Mutating a minibinder against a SnoaL-like domain-containing protein

The target is a SnoaL-like domain-containing protein from Alphaproteobacteria.

Target sequence: MARRNPGDRRKDAPVNSAVRPRGVTVQLLEDIGAAFNRHDIDAIIGFFAEDGEFDNARGPEIFGRRHTGKAELRAFFGELMAALPDIQWHAIDNRVDGDKGYSQWHRQATLPDGTVQDWLGLDIFTFKDGLIAKKDTYFKIVE

Starting binder sequence: SKLEREFIEFLIEYLERLPRLIGSPQFKKMSPEEKKVALKVFKLSFEDEFEEFKRRMEAEEEKKQ

Folding the sequences together gives this model.
Amino acid sequence: MARRNPGDRRKDAPVNSAVRPRGVTVQLLEDIGAAFNRHDIDAIIGFFAEDGEFDNARGPEIFGRRHTGKAELRAFFGELMAALPDIQWHAIDNRVDGDKGYSQWHRQATLPDGTVQDWLGLDIFTFKDGLIAKKDTYFKIVE
Amino acid sequence: SKLEREFIEFLIEYLERLPRLIGSPQFKKMSPEEKKVALKVFKLSFEDEFEEFKRRMEAEEEKKQ
């Protein structure tokens, strides 16, 4: 059964918690980070607006490489985690200001040659109706 | 050189990952449009990393001159 509790009437109401806007809070940023660290692609994509954007730090444009919409985001994050199966983002700080979120972290992963990548990074989020409209990613690359 | 070795390993990695993507149960269940998106994103990721290696190799070559 899709329901875990057959007697829970909250699930029968027209209000569906999956469609209610969430407030932009530090807790929201922490939940997003946790989904990334679990490699939970469904949860990750669920935080994005339907036309949400991800600007990868690397790419041909001044903003890097832009991926738009849930299908592209699912493909990108899925491939990232397949390529770096132990990738983790260790939180340094999370801040919010209105519809903006700021997440600082260490990104750690083992590359295929056994080298350990450890980069400082920053995501600047823009939220719309409690969903990610844009995830704008920056790195400090260790050479 | 170390950079040349890294580049060769990058190429080998991508050659191994593409068949894994196409052969995966997740990819096989995709609609034709979803498959196009997945292959596009894979291709773009390869291109962006390739261009970075190209830039690094060109910079290393300029230092030798």

All structures and changes in binding described here are predictions, not measurements.

Round 1 introduces K40Y and L44E into the binder's third helix, where K40 forms a salt bridge with target E72 and L44 rests against target R65. The pair is expected to lower affinity sharply, and the starting design remains the incumbent. The variant has no reliable modelled placement on the target. Losing the bridge to E72 is a plausible cause, but the two effects cannot be separated.

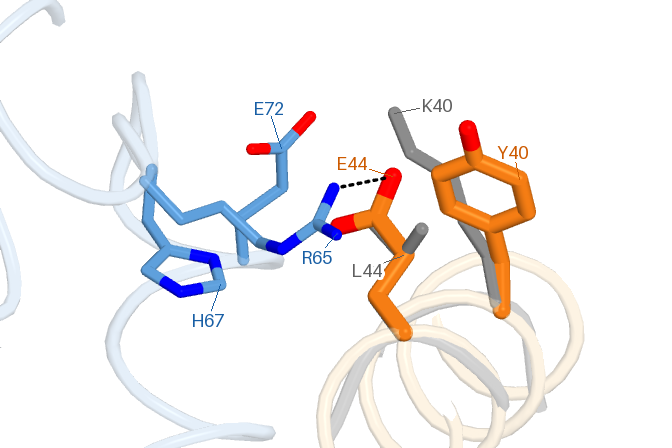
L44E and K40Y near target R65, H67 and E72, with old side chains in gray, new ones in orange and target residues in blue. Dashes in these pictures mark polar contacts in a single prediction; the discussion ignores those that don't recur across predictions.

Round 2 combines E9R and L39F. E9, in the first helix, sits near the like-charged target D113, while L39 makes no consistent contact. After these mutations the binder is predicted to bind much more tightly, and it becomes the incumbent. R9 only grazes D113 and F39 has no stable partner, but binder R20 now meets target A82 and A83, hydrogen bonding to the A83 backbone. Relief of charge repulsion may contribute, although neither mutation is tested alone.

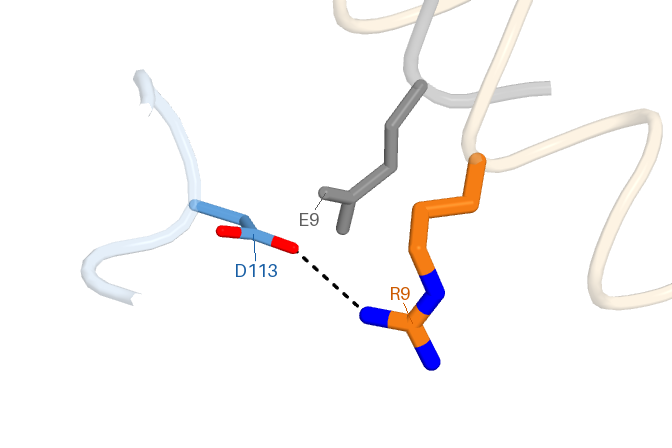
E9R beside target D113.

Round 3 tests K29R and D48I. K29, in the second helix, forms a salt bridge with target D42, and D48, in the third, lies against target G59 and bridges to R65. The pair makes for a much worse predicted binder and is discarded. No dependable complex emerges. Arginine keeps the charge at position 29, so suspicion falls more on isoleucine, which cannot pair with R65.

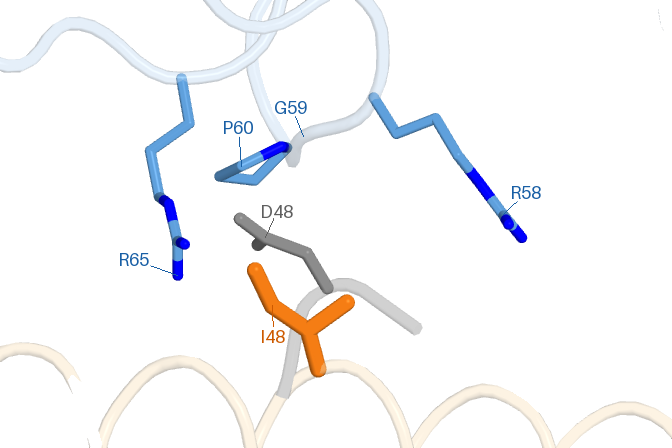
D48I with target R58, G59, P60 and R65.

Round 4 makes I12R and S45N. I12 has no regular contact with the target, and S45 lightly brushes target F76 and E79. Engineered into the incumbent, the mutations tighten predicted binding, and both are kept. R12 remains without a partner, whereas N45 settles against F76. Binder V41 and F42 also gain contacts with E79, and E16 reaches target P112. The larger asparagine may fill space that serine leaves open, though R12 could help indirectly.

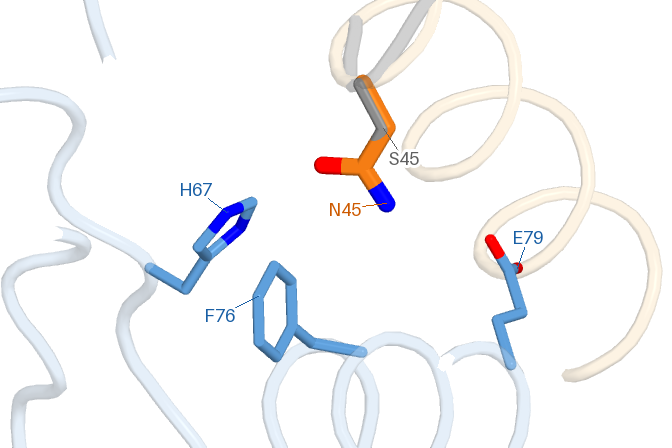
S45N with target H67, F76 and E79.

Round 5 pairs R17I with D48L. R17, in the first helix, touches target A83, and D48 still contacts target G59 and R65. In the model, this binder underperforms the incumbent by a wide margin and is dropped. I17 retains A83 and L48 lies against target R58 and G59, but the bridge to R65 is gone, as is the one between binder E52 and R58. Together with round 3, this suggests that hydrophobic contact at position 48 is a poor substitute for an acid.

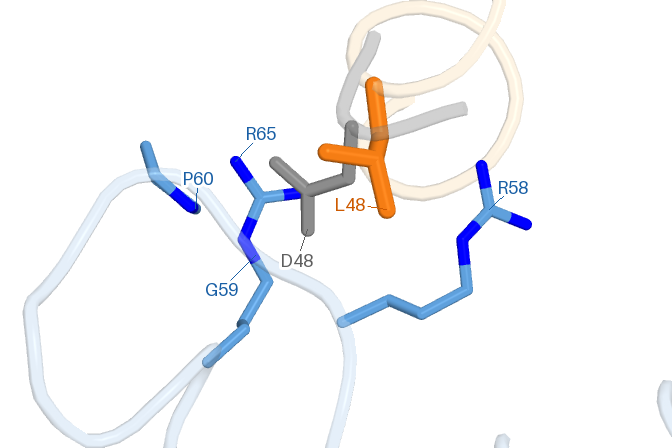
D48L with target R58, G59, P60 and R65.

Round 6 introduces L21N and L44T, replacing leucines that lean on target E79 and R65, respectively. The mutations are expected to lower affinity substantially and are not retained. N21 hydrogen bonds to E79 and touches target A82, and T44 still meets R65. However, binder R20 loses its packing with A82 and A83, and E16 leaves target P112. The smaller, polar side chains may seat the helices less well despite the new hydrogen bond.

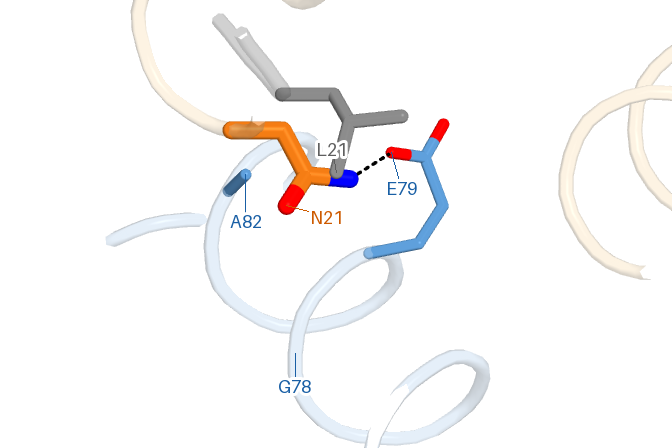
L21N with target G78, E79 and A82.

Round 7 combines E16D and Q26R. E16 contacts target P112, and Q26, in the second helix, contacts target I41 and R74. After these mutations the binder is predicted to bind far more loosely, so the incumbent stands. The variant's position on the target is uncertain. Arginine would place a positive charge near R74, and the shorter aspartate might not reach P112; either could be responsible.

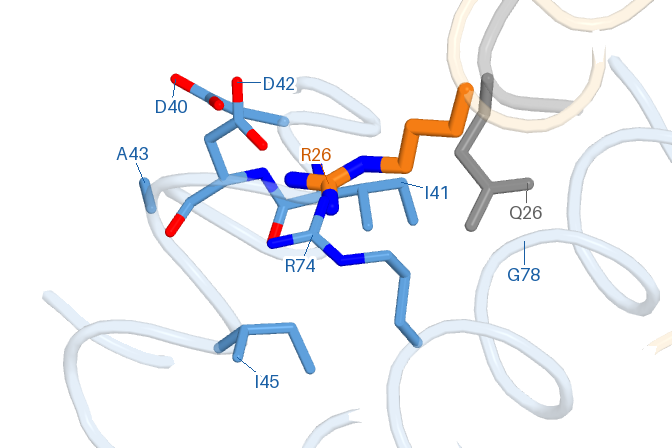
Q26R, overlaid on the earlier design's pose, with nearby target residues including I41, D42 and R74.

Round 8 tests V37L and F39L in the third helix. V37 sits against target A71 and E72, while F39 only skims target E79. Against the target, the pair makes for a much worse predicted binder and is set aside. L37 adds target A75 and L39 has no lasting contact, while binder R20, Q26 and V41 lose their packing with target A82, I41 and E79, respectively. A bulkier residue at 37 may shift the binder, or F39 may support its fold.

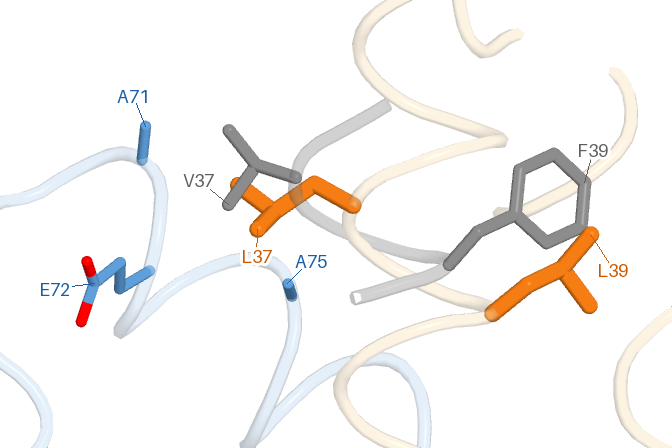
V37L and F39L with target A71, E72 and A75.

Round 9 makes L21F and F42W. L21 rests on target E79, and F42 hydrogen bonds to the same residue through the backbone. Engineered into the incumbent, the mutations roughly preserve predicted binding and are not carried forward. F21 spreads across target G78, E79 and A82, and W42 lies against E79. This part of the target helix appears to accommodate larger aromatic groups without rewarding them.

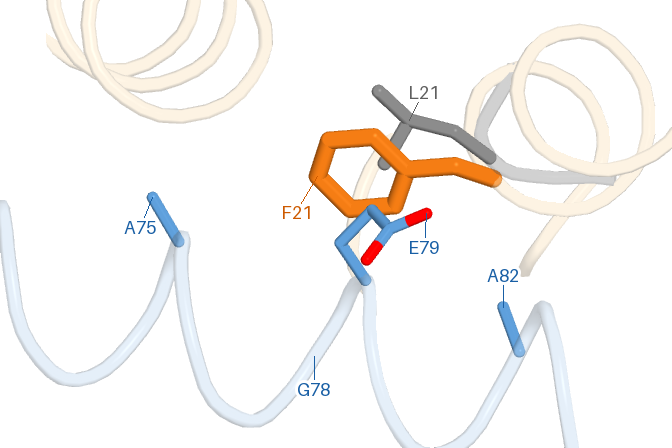
L21F with target A75, G78, E79 and A82.

Round 10 pairs Q26S with V41G. Q26 touches target I41 and R74, and V41 nestles among target H67, A75, F76 and E79. This binder is predicted to fall far short of the incumbent and is discarded. The model cannot place it with confidence. Glycine removes a central hydrophobic side chain and tends to destabilize helices, making V41G the likelier cause, although serine also shortens position 26.

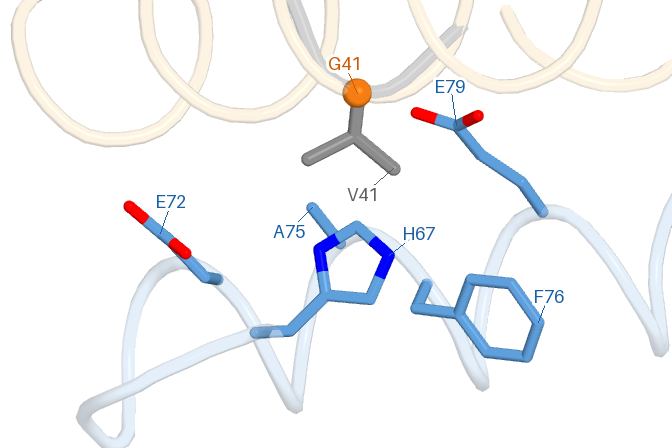
V41G, overlaid on the earlier design's pose, with target H67, E72, A75, F76 and E79.

Round 11 introduces M30I and A38L. M30, in a binder loop, grazes target R74 and A75, while A38, in the third helix, lightly touches target A75 and E79. The pair is expected to reduce affinity greatly and is not kept. No trustworthy bound arrangement is found. Leucine may be too large for the space beside the target helix, though the branched isoleucine could also disturb the loop.

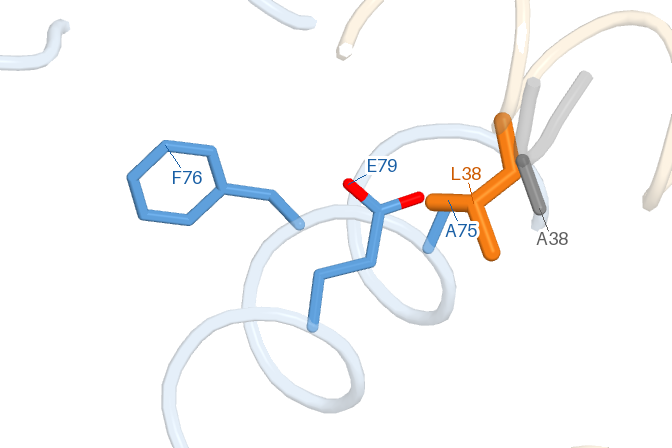
A38L, overlaid on the earlier design's pose, with target A75, F76 and E79.

Round 12 tests E13I alone, at a first-helix position that contacts target P112. After E13I the binder is predicted to bind more tightly, and it becomes the incumbent. I13 covers both P112 and D113 in this target loop. Elsewhere, binder R17 gains a salt bridge and N45 a hydrogen bond with target E79, while V41 and F42 give up their earlier interactions with it. Isoleucine probably suits the nonpolar proline ring, and it removes an acid near D113.

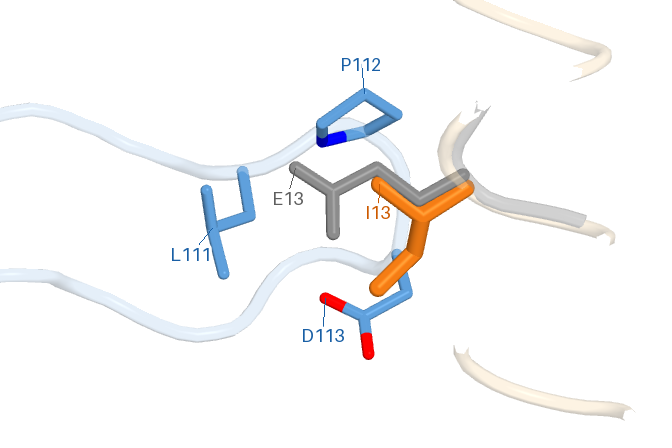
E13I with target L111, P112 and D113.

Round 13 combines E34A and E52D in the third helix. E34 has no persistent target contact, whereas E52 lies along target R58 and forms a salt bridge with it. The pair makes for a much worse predicted binder and is rejected. A34 likewise has no partner, and D52 scarcely reaches R58. The charge at 52 is unchanged, so the length of glutamate appears to matter, although an indirect effect of E34A is possible.

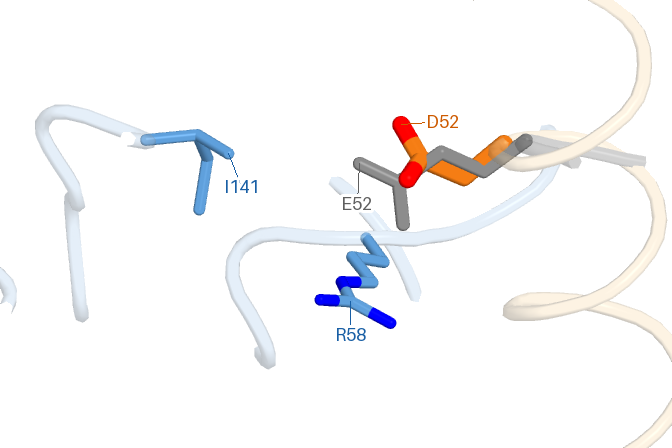
E52D with target R58 and I141.

Round 14 makes Q26Y and F42N. Q26 contacts target I41, and F42 lies against target E79. Engineered into the incumbent, the mutations greatly loosen predicted binding and are dropped. The modelled complex is too uncertain to yield contacts. Since tryptophan is tolerated at 42 in round 9, asparagine may lack the necessary nonpolar bulk, but tyrosine could equally fit poorly at 26.

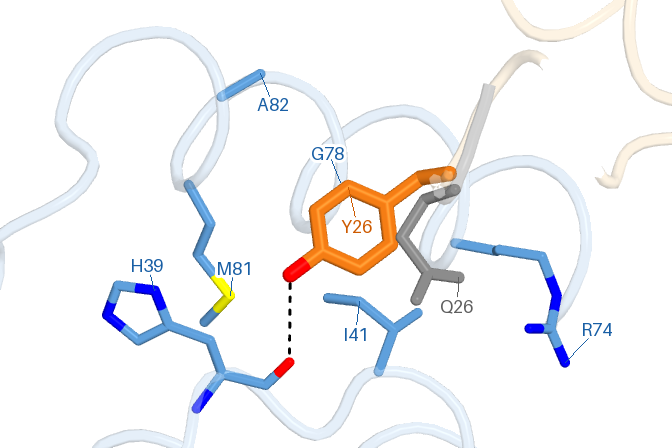
Q26Y with nearby target residues including I41, R74 and G78.

Round 15 pairs I13L with E16A. Both original residues touch target P112, and I13 also meets D113. This binder approximately matches the incumbent in predicted affinity and does not replace it. L13 extends to target L111 and A16 keeps the P112 contact, while binder R17 loses its bridge to target E79. Either aliphatic residue seems to serve at 13, and the acid at 16 appears dispensable.

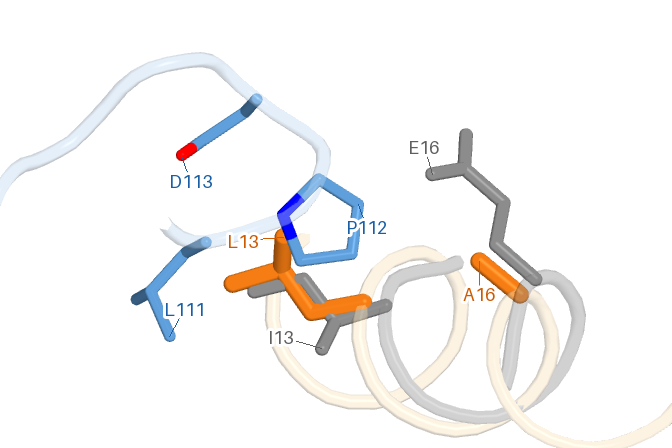
I13L and E16A with target L111, P112 and D113.

Round 16 introduces E16I and L44E, where E16 rests on target P112 and L44 on target R65. The mutations are expected to raise affinity, and both enter the incumbent. I16 maintains contact with P112, and E44 adds a salt bridge to its packing with R65. Each plausibly complements its partner, though their contributions are not separable. The result points toward K40Y as the liability in round 1, albeit in a different sequence background.

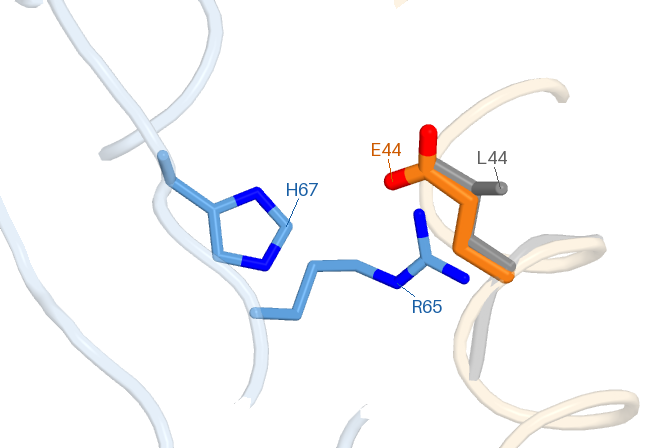
L44E with target R65 and H67.

Round 17 tests Q26E and A38S. Q26 touches target I41, and A38 just reaches target A75. After these mutations the binder is predicted to bind more loosely, and the incumbent is unchanged. E26 retains I41 and bridges to target R74, but also approaches the like-charged target D42, while S38 still only grazes A75. Repulsion may outweigh the new bridge, or serine may weaken the third helix.

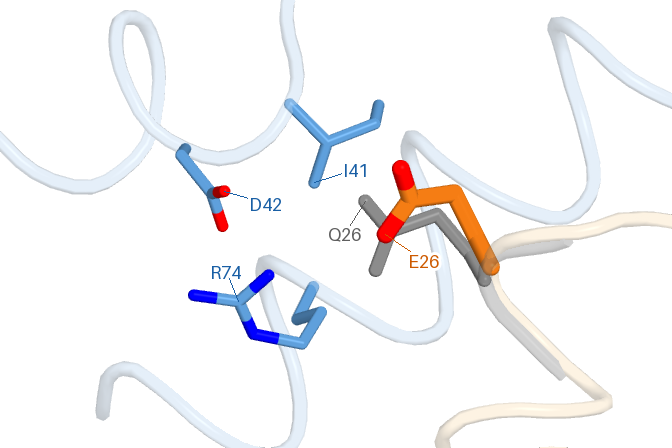
Q26E with target I41, D42 and R74.

Round 18 combines K35R and F53L, at third-helix positions with no sustained target contact. The pair makes for an essentially unchanged predicted binder and is not adopted. Neither new residue engages the target, consistent with conservative substitutions outside the interface.

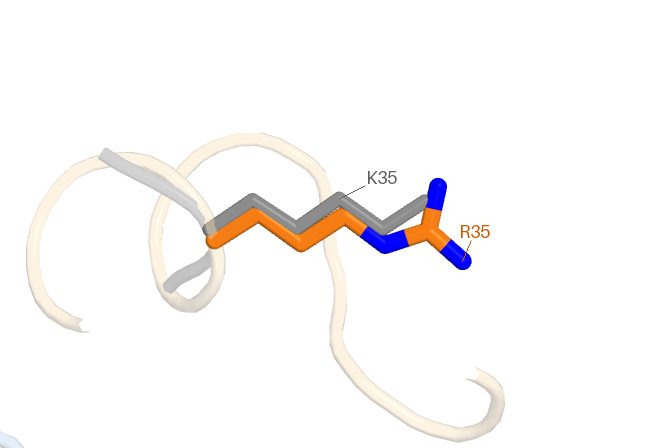
K35R, with no target residue close enough to be shown.

The best design overall is the incumbent from round 16, carrying E9R, I12R, E13I, E16I, L39F, L44E and S45N. It has a confidently modelled interface and is predicted to bind far better than the starting design.

Final binder sequence: SKLEREFIRFLRIYLIRLPRLIGSPQFKKMSPEEKKVAFKVFKENFEDEFEEFKRRMEAEEEKKQ

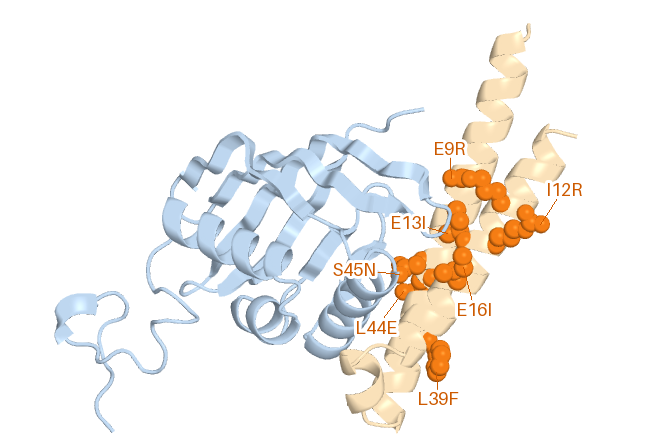
The final complex, with the target in pale blue, the binder in pale orange and side chains that differ from the start as orange spheres.

The predictions favor a binder matched to three regions of this target, though only E13I is tested in isolation. At the target's P112 and D113 loop, they favor aliphatic residues at binder positions 13 and 16 and arginine at 9, which in the final model bridges to D113 and hydrogen bonds to target T115. At target R58 and R65, they favor an acidic third helix, with E44 and D48 pairing with R65, and E49 and E52 with R58. Along the target helix from E72 to A83, they favor a hydrophobic V41 against A75, F76 and the neighboring H67, with large nonpolar residues at 21 and 42. Around these, binder K40 pairs with E72, R17 and N45 engage E79, and R20 reaches A82 and A83.

The predictions argue against hydrophobic replacements for binder D48, shortening E52, losing the charge of K40, stripping the side chain from V41, enlarging V37 or A38, and placing small polar residues at 21 or 42. They also favor leaving Q26 beside target I41, since every variant that replaces it fares worse, although always in the company of another mutation.